The starting design is an antibody Fv against a DUF306 domain-containing protein from Actinomycetes. Its heavy chain lies mainly along a helical stretch of the target, while its light chain reaches from that stretch to a loop near the end of the target sequence.

Target sequence: MSWHWRLEGPDGATIEPSSLGVESPPSESQGDAESWLGENWRDLLDRGVATVTLFDDDREVYGPMGLAAP

Starting design: VH: EVQLVESGGGLVQPGGSLRLSCAASGFTFSKHVMNWVRQAPGKGLEWVGEIRVKSKSYTTHYAESVKGRFTISRDDSKNSLYLQMNSLKTEDTAVYYCAREYVEFDGKDSIHVGLDPWGQGTTVTVSS VL: DIVMTQTPLSLSVTPGQPASISCKSSQSGLASVISKYLNWVLQKPGQSPQRLIYEVSKRDSGVPDRFSGSGSGTDFTLKISRVEAEDVGVYYCMQALSRITFGQGTKLEIK

This is the structural model for those sequences.
């Protein structure tokens, strides 16, 4: 199981976590992925992330979810 | 039941020190940013500071009014939050609340960030 | 720090009448983000604060629908369509974006 977040900027372009200096290892569960976001959302927002989308492998679970207003 | 209980309040003279505790139960304490908020008698709410989680190196931030005098710490093994208050002033007289940063995702375009729950508060009185 | 300014600071309302509380945030450069983290908090007499509304307009669980929030940018409003006796207390706007700050509070009383 590889739960992860897709990060996007205000223009909808995907942002790689490594380009932000944020460690984003894949999670083994949805709960762990959501805990990671709860720990990191301020840092993501401060570094230009506008939306996050949750994936289980290649399946979109929910999102995009806005950290900033549209 | 999610619960926060503060303790350690009391009467102290200006220039003195006091250590407050907040005991957490009913949730995974180590996964949440924790906050102290105070309320002087007859006044509004004032944020005192926060402490982040282990993965963020327990980084702390403080209101300017207390910076350099107050220190927030936590012990995740004891589900406990602490506020060490040094060089106390009469204007530090307040009810002190601990509060959990609550972050919830609703599966739509919504992220709920706020403070929930709050403890019942513990009273600190700084007086000669 | 983001300064939150509430008006009025005190409000005395006849039961069944509407009430309206304004909140403005400083730093217009944050207008595109502040609304995601704008909360309203109620402190009833003798109680700890409790969350009421998050993300400007979304009611927390158990909050009656006579409470509504609105606003955008840096200007926000809490409205109570018909005030009831249980609504007495002090209402605070609060931003949870960073270095949490509160408005001064608005004391609601029944006359």
């Amino acid at each position: 199981m590889s739960w992860h977040w897709r990060l996007e900027g205000p223009d909808g372009a995907t942002i790689e976590p490594s380009s932000l200096g944020v460690e984003s290892p894949p999670s083994e569960s949805q709960g762990d992925a959501e805990s990671w976001l709860g720990e990191n959302w301020r840092d993501l927002l401060d570094r230009g992330v506008a939306t996050v989308t949750l994936f289980d492998d290649d399946r979109e679970v929910y999102g995009p979810m806005g950290l900033a207003a549209p | 039941e999610v619960q926060l209980v503060e303790s350690g309040g009391g009467l102290v003279q200006p220039g003195g020190s006091l250590r407050l505790s907040c005991a957490a139960s009913g949730f995974t304490f180590s996964k949440h940013v924790m906050n102290w908020v105070r309320q002087a008698p007859g006044k509004g709410l004032e944020w005192v500071g926060e402490i982040r989680v282990k993965s963020k190196s327990y980084t702390t931030h403080y209101a300017e009014s207390v910076k350099g005098r107050f220190t927030i710490s936590r012990d995740d093994s004891k589900n406990s939050l602490y506020l060490q208050m040094n060089s106390l002033k009469t204007e530090d007289t307040a009810v002190y609340y601990c509060a959990r940063e609550y972050v919830e995702f609703d599966g739509k375009d919504s992220i709920h960030v706020g403070l929930d729950p709050w403890g019942q508060g513990t009273t600190v009185t700084v007086s000669s | 720090d983001i300064v939150m300014t509430q008006t009025p600071l005190s409000l005395s309302v006849t039961p069944g009448q509407p009430a309206s509380i304004s909140c403005k945030s400083s730093q217009s450069g944050l207008a595109s983000v502040i609304s995601k983290y704008l909360n309203w908090v109620l402190q009833k007499p003798g109680q700890s604060p409790q969350r009421l509304i998050y993300e400007v307009s979304k009611r927390d669980s158990g909050v009656p629908d006579r409470f509504s929030g609105s606003g955008s940018g840096t200007d926000f409003t809490l409205k109570i369509s018909r005030v009831e006796a249980e609504d007495v207390g002090v209402y605070y706007c609060m931003q949870a974006l960073s270095r949490i700050t509160f408005g001064q509070g608005t004391k609601l009383e029944i006359k």

Structures and outcomes alike are computed, not measured: each effect comes from comparing how predicted interfaces rate. Numbering runs sequentially along each chain, and binder residues are always marked heavy-chain or light-chain.

Heavy-chain CDR-H3 covers a hydrophobic patch around target Leu37, Trp41 and Met65. Beside it, heavy-chain Glu101 pairs with target Arg42, and heavy-chain Arg52 and Lys56 with target Asp43. Each candidate is made from the template, meaning the best design so far.

What follows from heavy-chain Glu101Lys + light-chain Ser32Lys, where the glutamate pairs with target Arg42 and the serine shares a backbone hydrogen bond with target Ala69?

The candidate ranks worse and cannot be placed reliably. Lysine facing arginine would plausibly turn attraction into repulsion, though neither mutation is isolated.

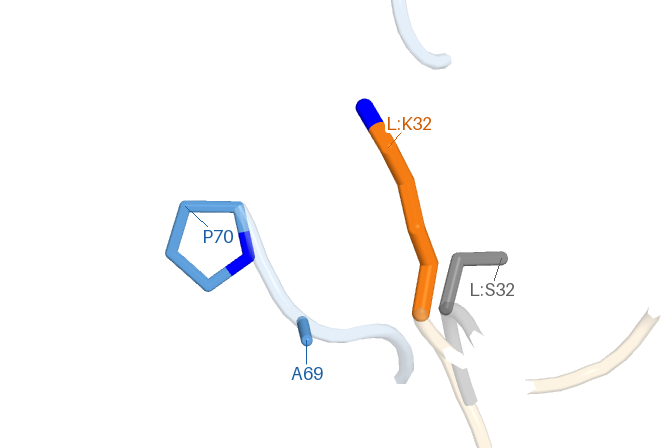
Light-chain Ser32Lys is overlaid on the template's pose near target Ala69 and Pro70, with the old side chain gray, the new one orange and target residues blue. In every panel, a dashed line is a polar contact in that particular model; a bond that most other predictions lack is treated as absent in the text.

Heavy-chain Phe105 rests on target Glu34, Leu37, Tyr62 and Met65, heavy-chain Ile111 meets target Trp41, and heavy-chain Lys31 and Asp109 only graze the surface. How does heavy-chain Lys31Asn + Phe105Asn + Asp109Trp + Ile111Tyr fare?

It is strongly disfavored by the calculation, and no dependable pose emerges. Replacing a well-packed ring with a small polar group is one possible cause.

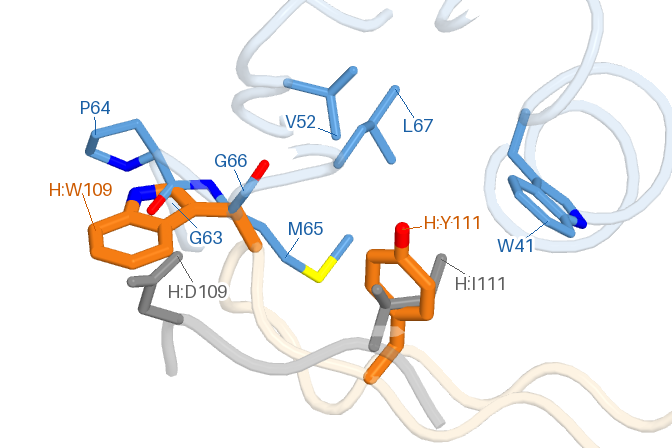
Heavy-chain Ile111Tyr + Asp109Trp are overlaid on the template's pose near target Trp41 and Gly63 to Leu67.

What about heavy-chain Val113His + light-chain Lys36Phe, where the valine touches target Trp41 and the lysine lies along target Gly66 to Ala69, hydrogen-bonding to that glycine's backbone?

This pair ranks far worse, with its placement uncertain. Histidine may be too polar or bulky beside the tryptophan, and a phenylalanine side chain cannot donate the lysine's hydrogen bond.

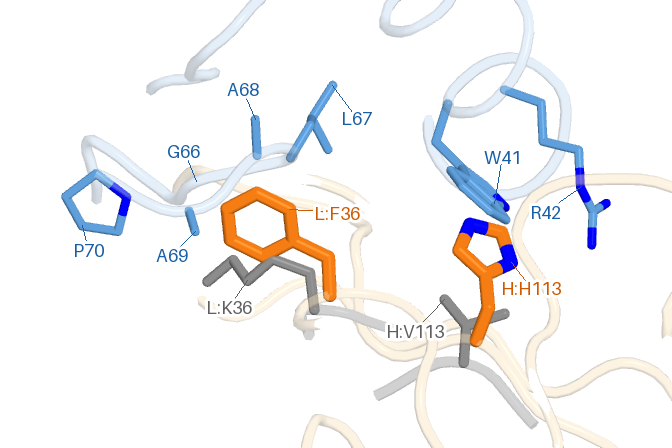
Light-chain Lys36Phe + heavy-chain Val113His are overlaid on the template's pose near target Trp41, Arg42 and Gly66 to Pro70.

Heavy-chain Gly107 brushes target Tyr62. What happens when it changes along with contacts to target Trp41, Ala69 and Gly66, in heavy-chain Gly107Thr + Val113Phe + light-chain Ser32Ile + Lys36Ile?

The ranking is far worse. No trustworthy pose shows why, although crowding near target Trp41 is conceivable.

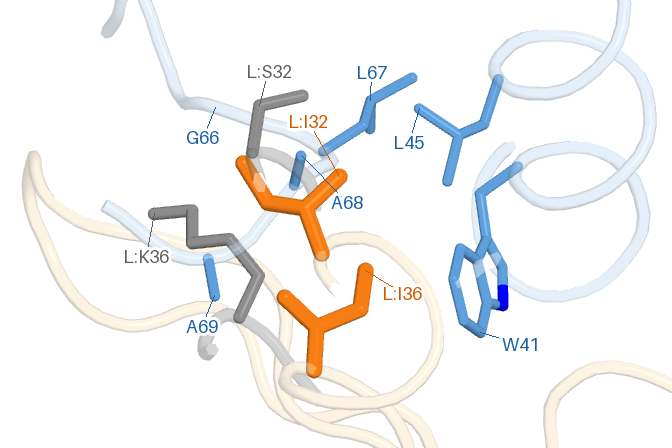
Light-chain Lys36Ile + Ser32Ile appear with target Trp41, Leu45 and Gly66 to Ala69.

How does heavy-chain Arg52Lys + Ser110Val compare, given that the arginine forms a salt bridge with target Asp43 and the serine skims target Met65?

It ranks far worse and has no reliable pose. Keeping the positive charge is not enough here, but the valine could be responsible.

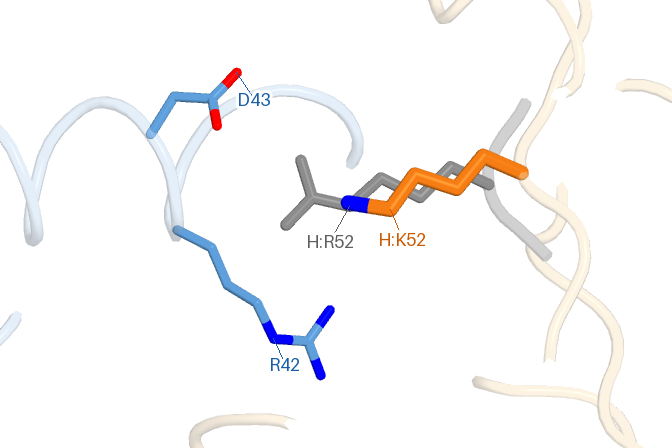
Heavy-chain Arg52Lys appears with target Arg42 and Asp43.

What comes of heavy-chain Arg52Gln + Val53Ile + Phe105Asp + Gly107Pro, whose old residues respectively meet target Asp43, Glu39, the hydrophobic patch and, faintly, Tyr62?

The calculation disfavors it. The binder sits differently, and none of the new residues holds a steady contact. Aspartate probably suits the hydrophobic patch poorly, and proline may reshape the loop.

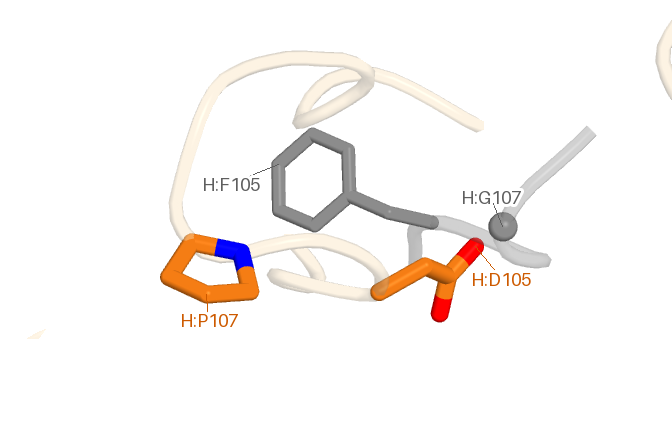
Heavy-chain Phe105Asp + Gly107Pro are shown with the old binder overlaid on the new pose.

Heavy-chain Lys108 grazes target Met65, while heavy-chain Ile111 leans on target Trp41. Where does heavy-chain Lys108Gly + Ile111Leu rank?

It ranks better and becomes the template. The leucine packs against target Leu37 and Met65, and the glycine lightly touches target Tyr62, Gly63 and Met65, although heavy-chain Val103 loses target Trp41. Glycine's flexibility and leucine's different branching may together help the loop settle into the patch.

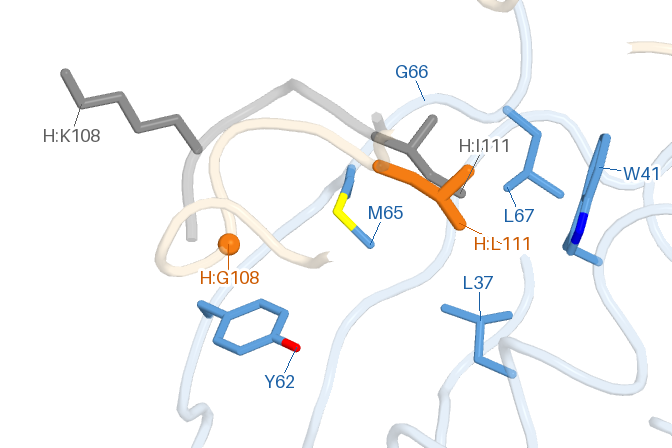
Heavy-chain Ile111Leu + Lys108Gly appear with target Leu37, Trp41, Tyr62 and Met65.

What is the effect of heavy-chain Ser55Ile + light-chain Ser32Tyr, where the serines hydrogen-bond to target Glu39 and the backbone of target Ala69, respectively?

The candidate is strongly disfavored. The isoleucine now rests against target Glu39 and the tyrosine against target Ala68. Both hydrogen bonds are gone, and packing seems a poor substitute at these polar sites.

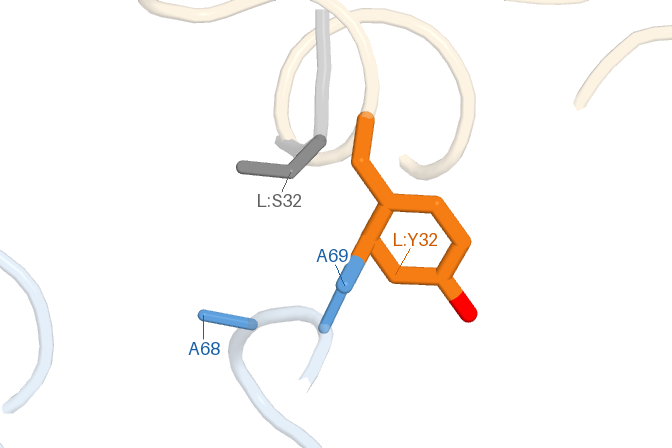
Light-chain Ser32Tyr appears with target Ala68 and Ala69.

Heavy-chain Asp109 and light-chain Ser98 make only glancing contact, with target Met65 and Arg42 respectively. How does heavy-chain Asp109Gln + light-chain Ser98Arg fare?

The calculation favors it, and both mutations enter the template. The arginine forms a salt bridge with target Asp46, while the glutamine remains marginal and light-chain Lys36 loses its hydrogen bond to target Gly66. The new charge pair is a plausible contributor, though it is not tested alone.

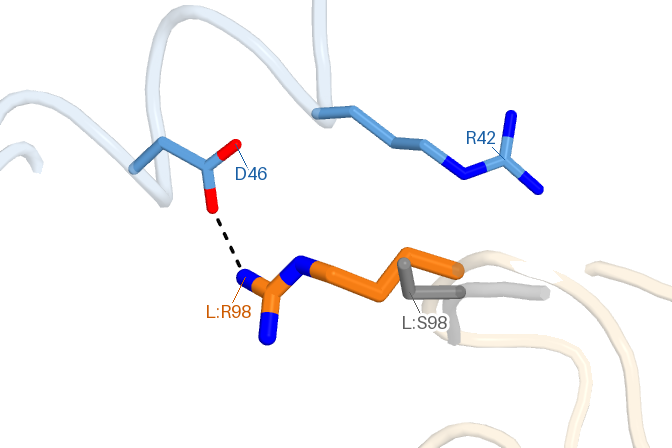
Light-chain Ser98Arg appears with target Arg42 and Asp46.

What about heavy-chain Val33Leu + Tyr102Lys + light-chain Ser32Asp + Ser35Ala? The old heavy-chain residues lack steady contacts, while light-chain Ser32 bonds to the backbone of target Ala69 and light-chain Ser35 brushes that residue.

This set ranks better and is carried forward whole. The aspartate keeps the backbone bond, the alanine still brushes target Ala69, the leucine just reaches target Arg42, and the lysine has no steady partner. These contacts do not explain the gain.

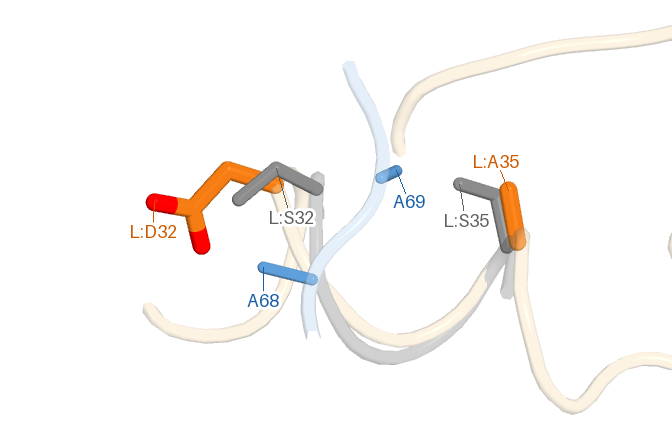
Light-chain Ser32Asp + Ser35Ala appear with target Ala68 and Ala69.

Heavy-chain Arg52 now engages target Asp43 and the backbone of target Glu39, and the backbone of light-chain Ala96 hydrogen-bonds to target Arg42. What does heavy-chain Arg52His + light-chain Ala96Leu do?

The ranking is about level, so the template stays. The histidine has no steady contact, while the leucine keeps the backbone bond. Light-chain Val33 gains target Leu45 as light-chain Lys36 loses target Leu67. The arginine's contacts may be dispensable, or their loss may be offset.

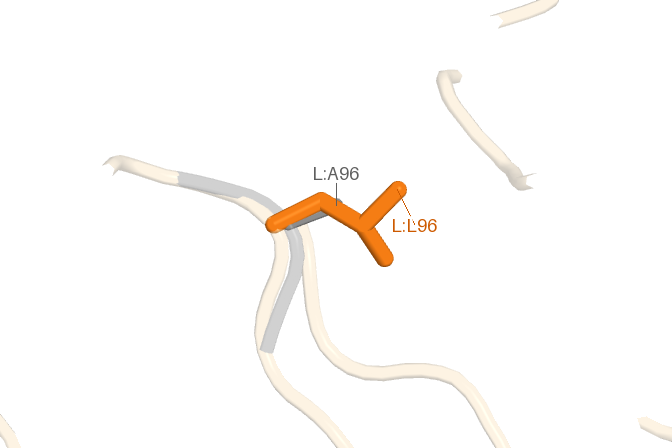
Light-chain Ala96Leu is shown with no target residue near enough to draw.

How does heavy-chain Ser110Leu + Leu111Gln + light-chain Asp32Trp + Lys36Ile compare? In order, the old residues skim target Met65, pack against target Leu37, bond to target Ala69 and lie on target Leu67 and Ala68.

It ranks far worse, with no credible placement. A polar glutamine in the hydrophobic patch and a bulky tryptophan beside the target loop are both possible reasons.

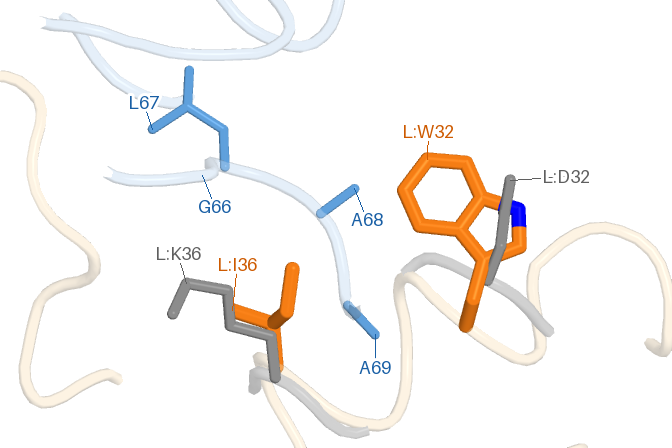
Light-chain Asp32Trp + Lys36Ile are overlaid on the template's pose near target Gly66 to Ala69.

What results from heavy-chain Ser110Lys + light-chain Arg98Leu, where the serine grazes target Met65 and the arginine pairs with target Asp46?

The calculation strongly disfavors it. The lysine stays marginal, and the leucine merely brushes target Arg42. Losing the salt bridge probably matters, even though heavy-chain Leu111 gains packing with target Met65 and light-chain Val33 with target Ala68.

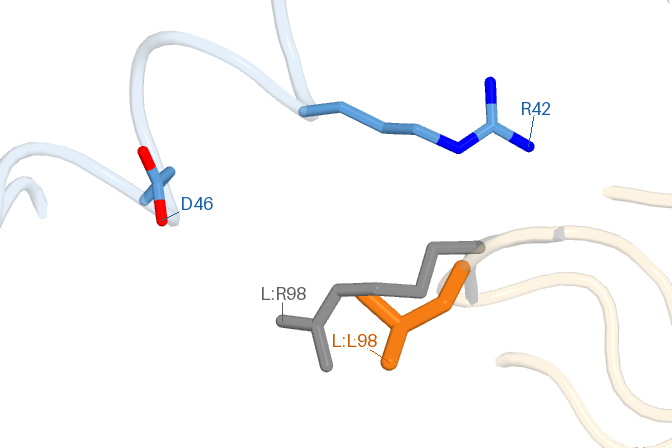
Light-chain Arg98Leu appears with target Arg42 and Asp46.

Heavy-chain Leu111 touches target Leu37, while light-chain Leu97 touches target Trp41 and bonds through its backbone to target Arg42. Where does heavy-chain Leu111Ile + light-chain Leu97Glu rank?

It ranks worse. Those contacts persist, with the isoleucine adding target Trp41 and Leu67 and the glutamate adding target Leu45. However, the glutamate lies near the equally negative target Asp46, so repulsion may outweigh the extra packing. Light-chain Lys36 also loses target Leu67.

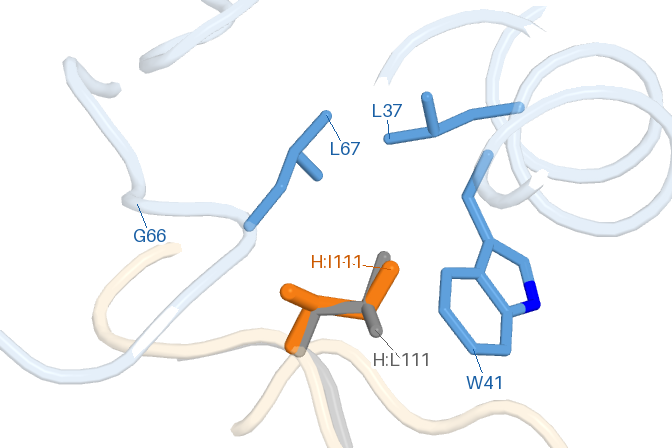
Heavy-chain Leu111Ile appears with target Leu37, Trp41, Gly66 and Leu67.

What happens with heavy-chain Gly108Asn + Val113Ile, where the glycine skims target Tyr62, Gly63 and Met65 and the valine meets target Trp41?

This candidate is disfavored. The isoleucine keeps target Trp41, but the asparagine makes no steady contact. Heavy-chain Leu111 shifts from target Leu37 to Met65, and light-chain Lys36 trades packing against target Leu67 for a hydrogen bond to target Gly66. Lost flexibility or added bulk may reseat the loop.

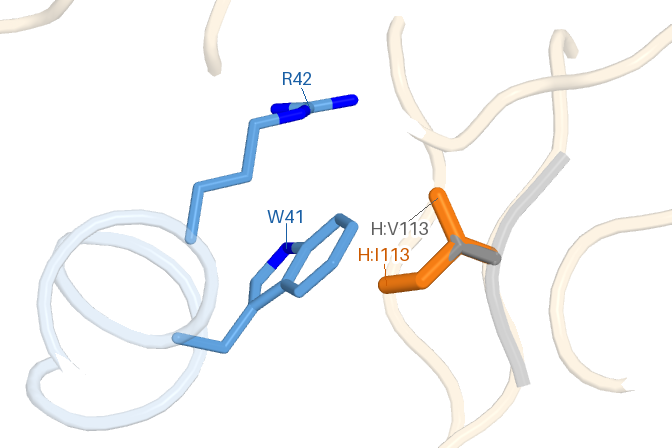
Heavy-chain Val113Ile appears with target Trp41 and Arg42.

The best design overall carries heavy-chain Val33Leu + Tyr102Lys + Lys108Gly + Asp109Gln + Ile111Leu and light-chain Ser32Asp + Ser35Ala + Ser98Arg. It ranks far better than the start, and its interface is predicted with confidence.

Final design: VH: EVQLVESGGGLVQPGGSLRLSCAASGFTFSKHLMNWVRQAPGKGLEWVGEIRVKSKSYTTHYAESVKGRFTISRDDSKNSLYLQMNSLKTEDTAVYYCAREKVEFDGGQSLHVGLDPWGQGTTVTVSS VL: DIVMTQTPLSLSVTPGQPASISCKSSQSGLADVIAKYLNWVLQKPGQSPQRLIYEVSKRDSGVPDRFSGSGSGTDFTLKISRVEAEDVGVYYCMQALRRITFGQGTKLEIK

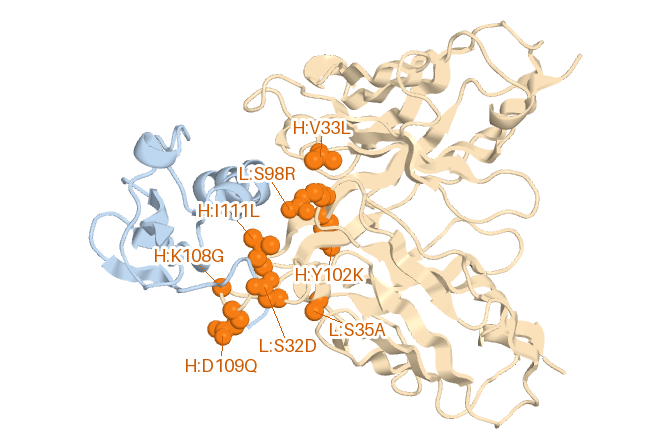
The whole final complex shows the target in pale blue, the binder in pale orange and side chains that differ from the start as orange spheres.

The predictions favor a hydrophobic center: an aromatic ring at heavy-chain 105 and leucine at heavy-chain 111 against target Leu37, with compact heavy-chain Val113 and light-chain Tyr37 and Leu97 around target Trp41. Glycine at heavy-chain 108 may help this fit.

Around that center they favor complementary charges, especially light-chain Arg98 opposite target Asp46 and heavy-chain Glu101 opposite target Arg42. The final model also pairs heavy-chain Lys31 with target Asp32, and heavy-chain Arg52 and Lys56 with target Asp43. Small polar residues at heavy-chain 55 and light-chain 32 preserve hydrogen bonds, while light-chain Lys36 lines the target loop.

Because mutations always come in groups, single-position lessons remain inferences. The predictions argue against polar replacements in the hydrophobic center, bulky residues at light-chain 32 or heavy-chain 110, hydrophobic replacements for light-chain Lys36, and like charges facing target Arg42 or Asp46.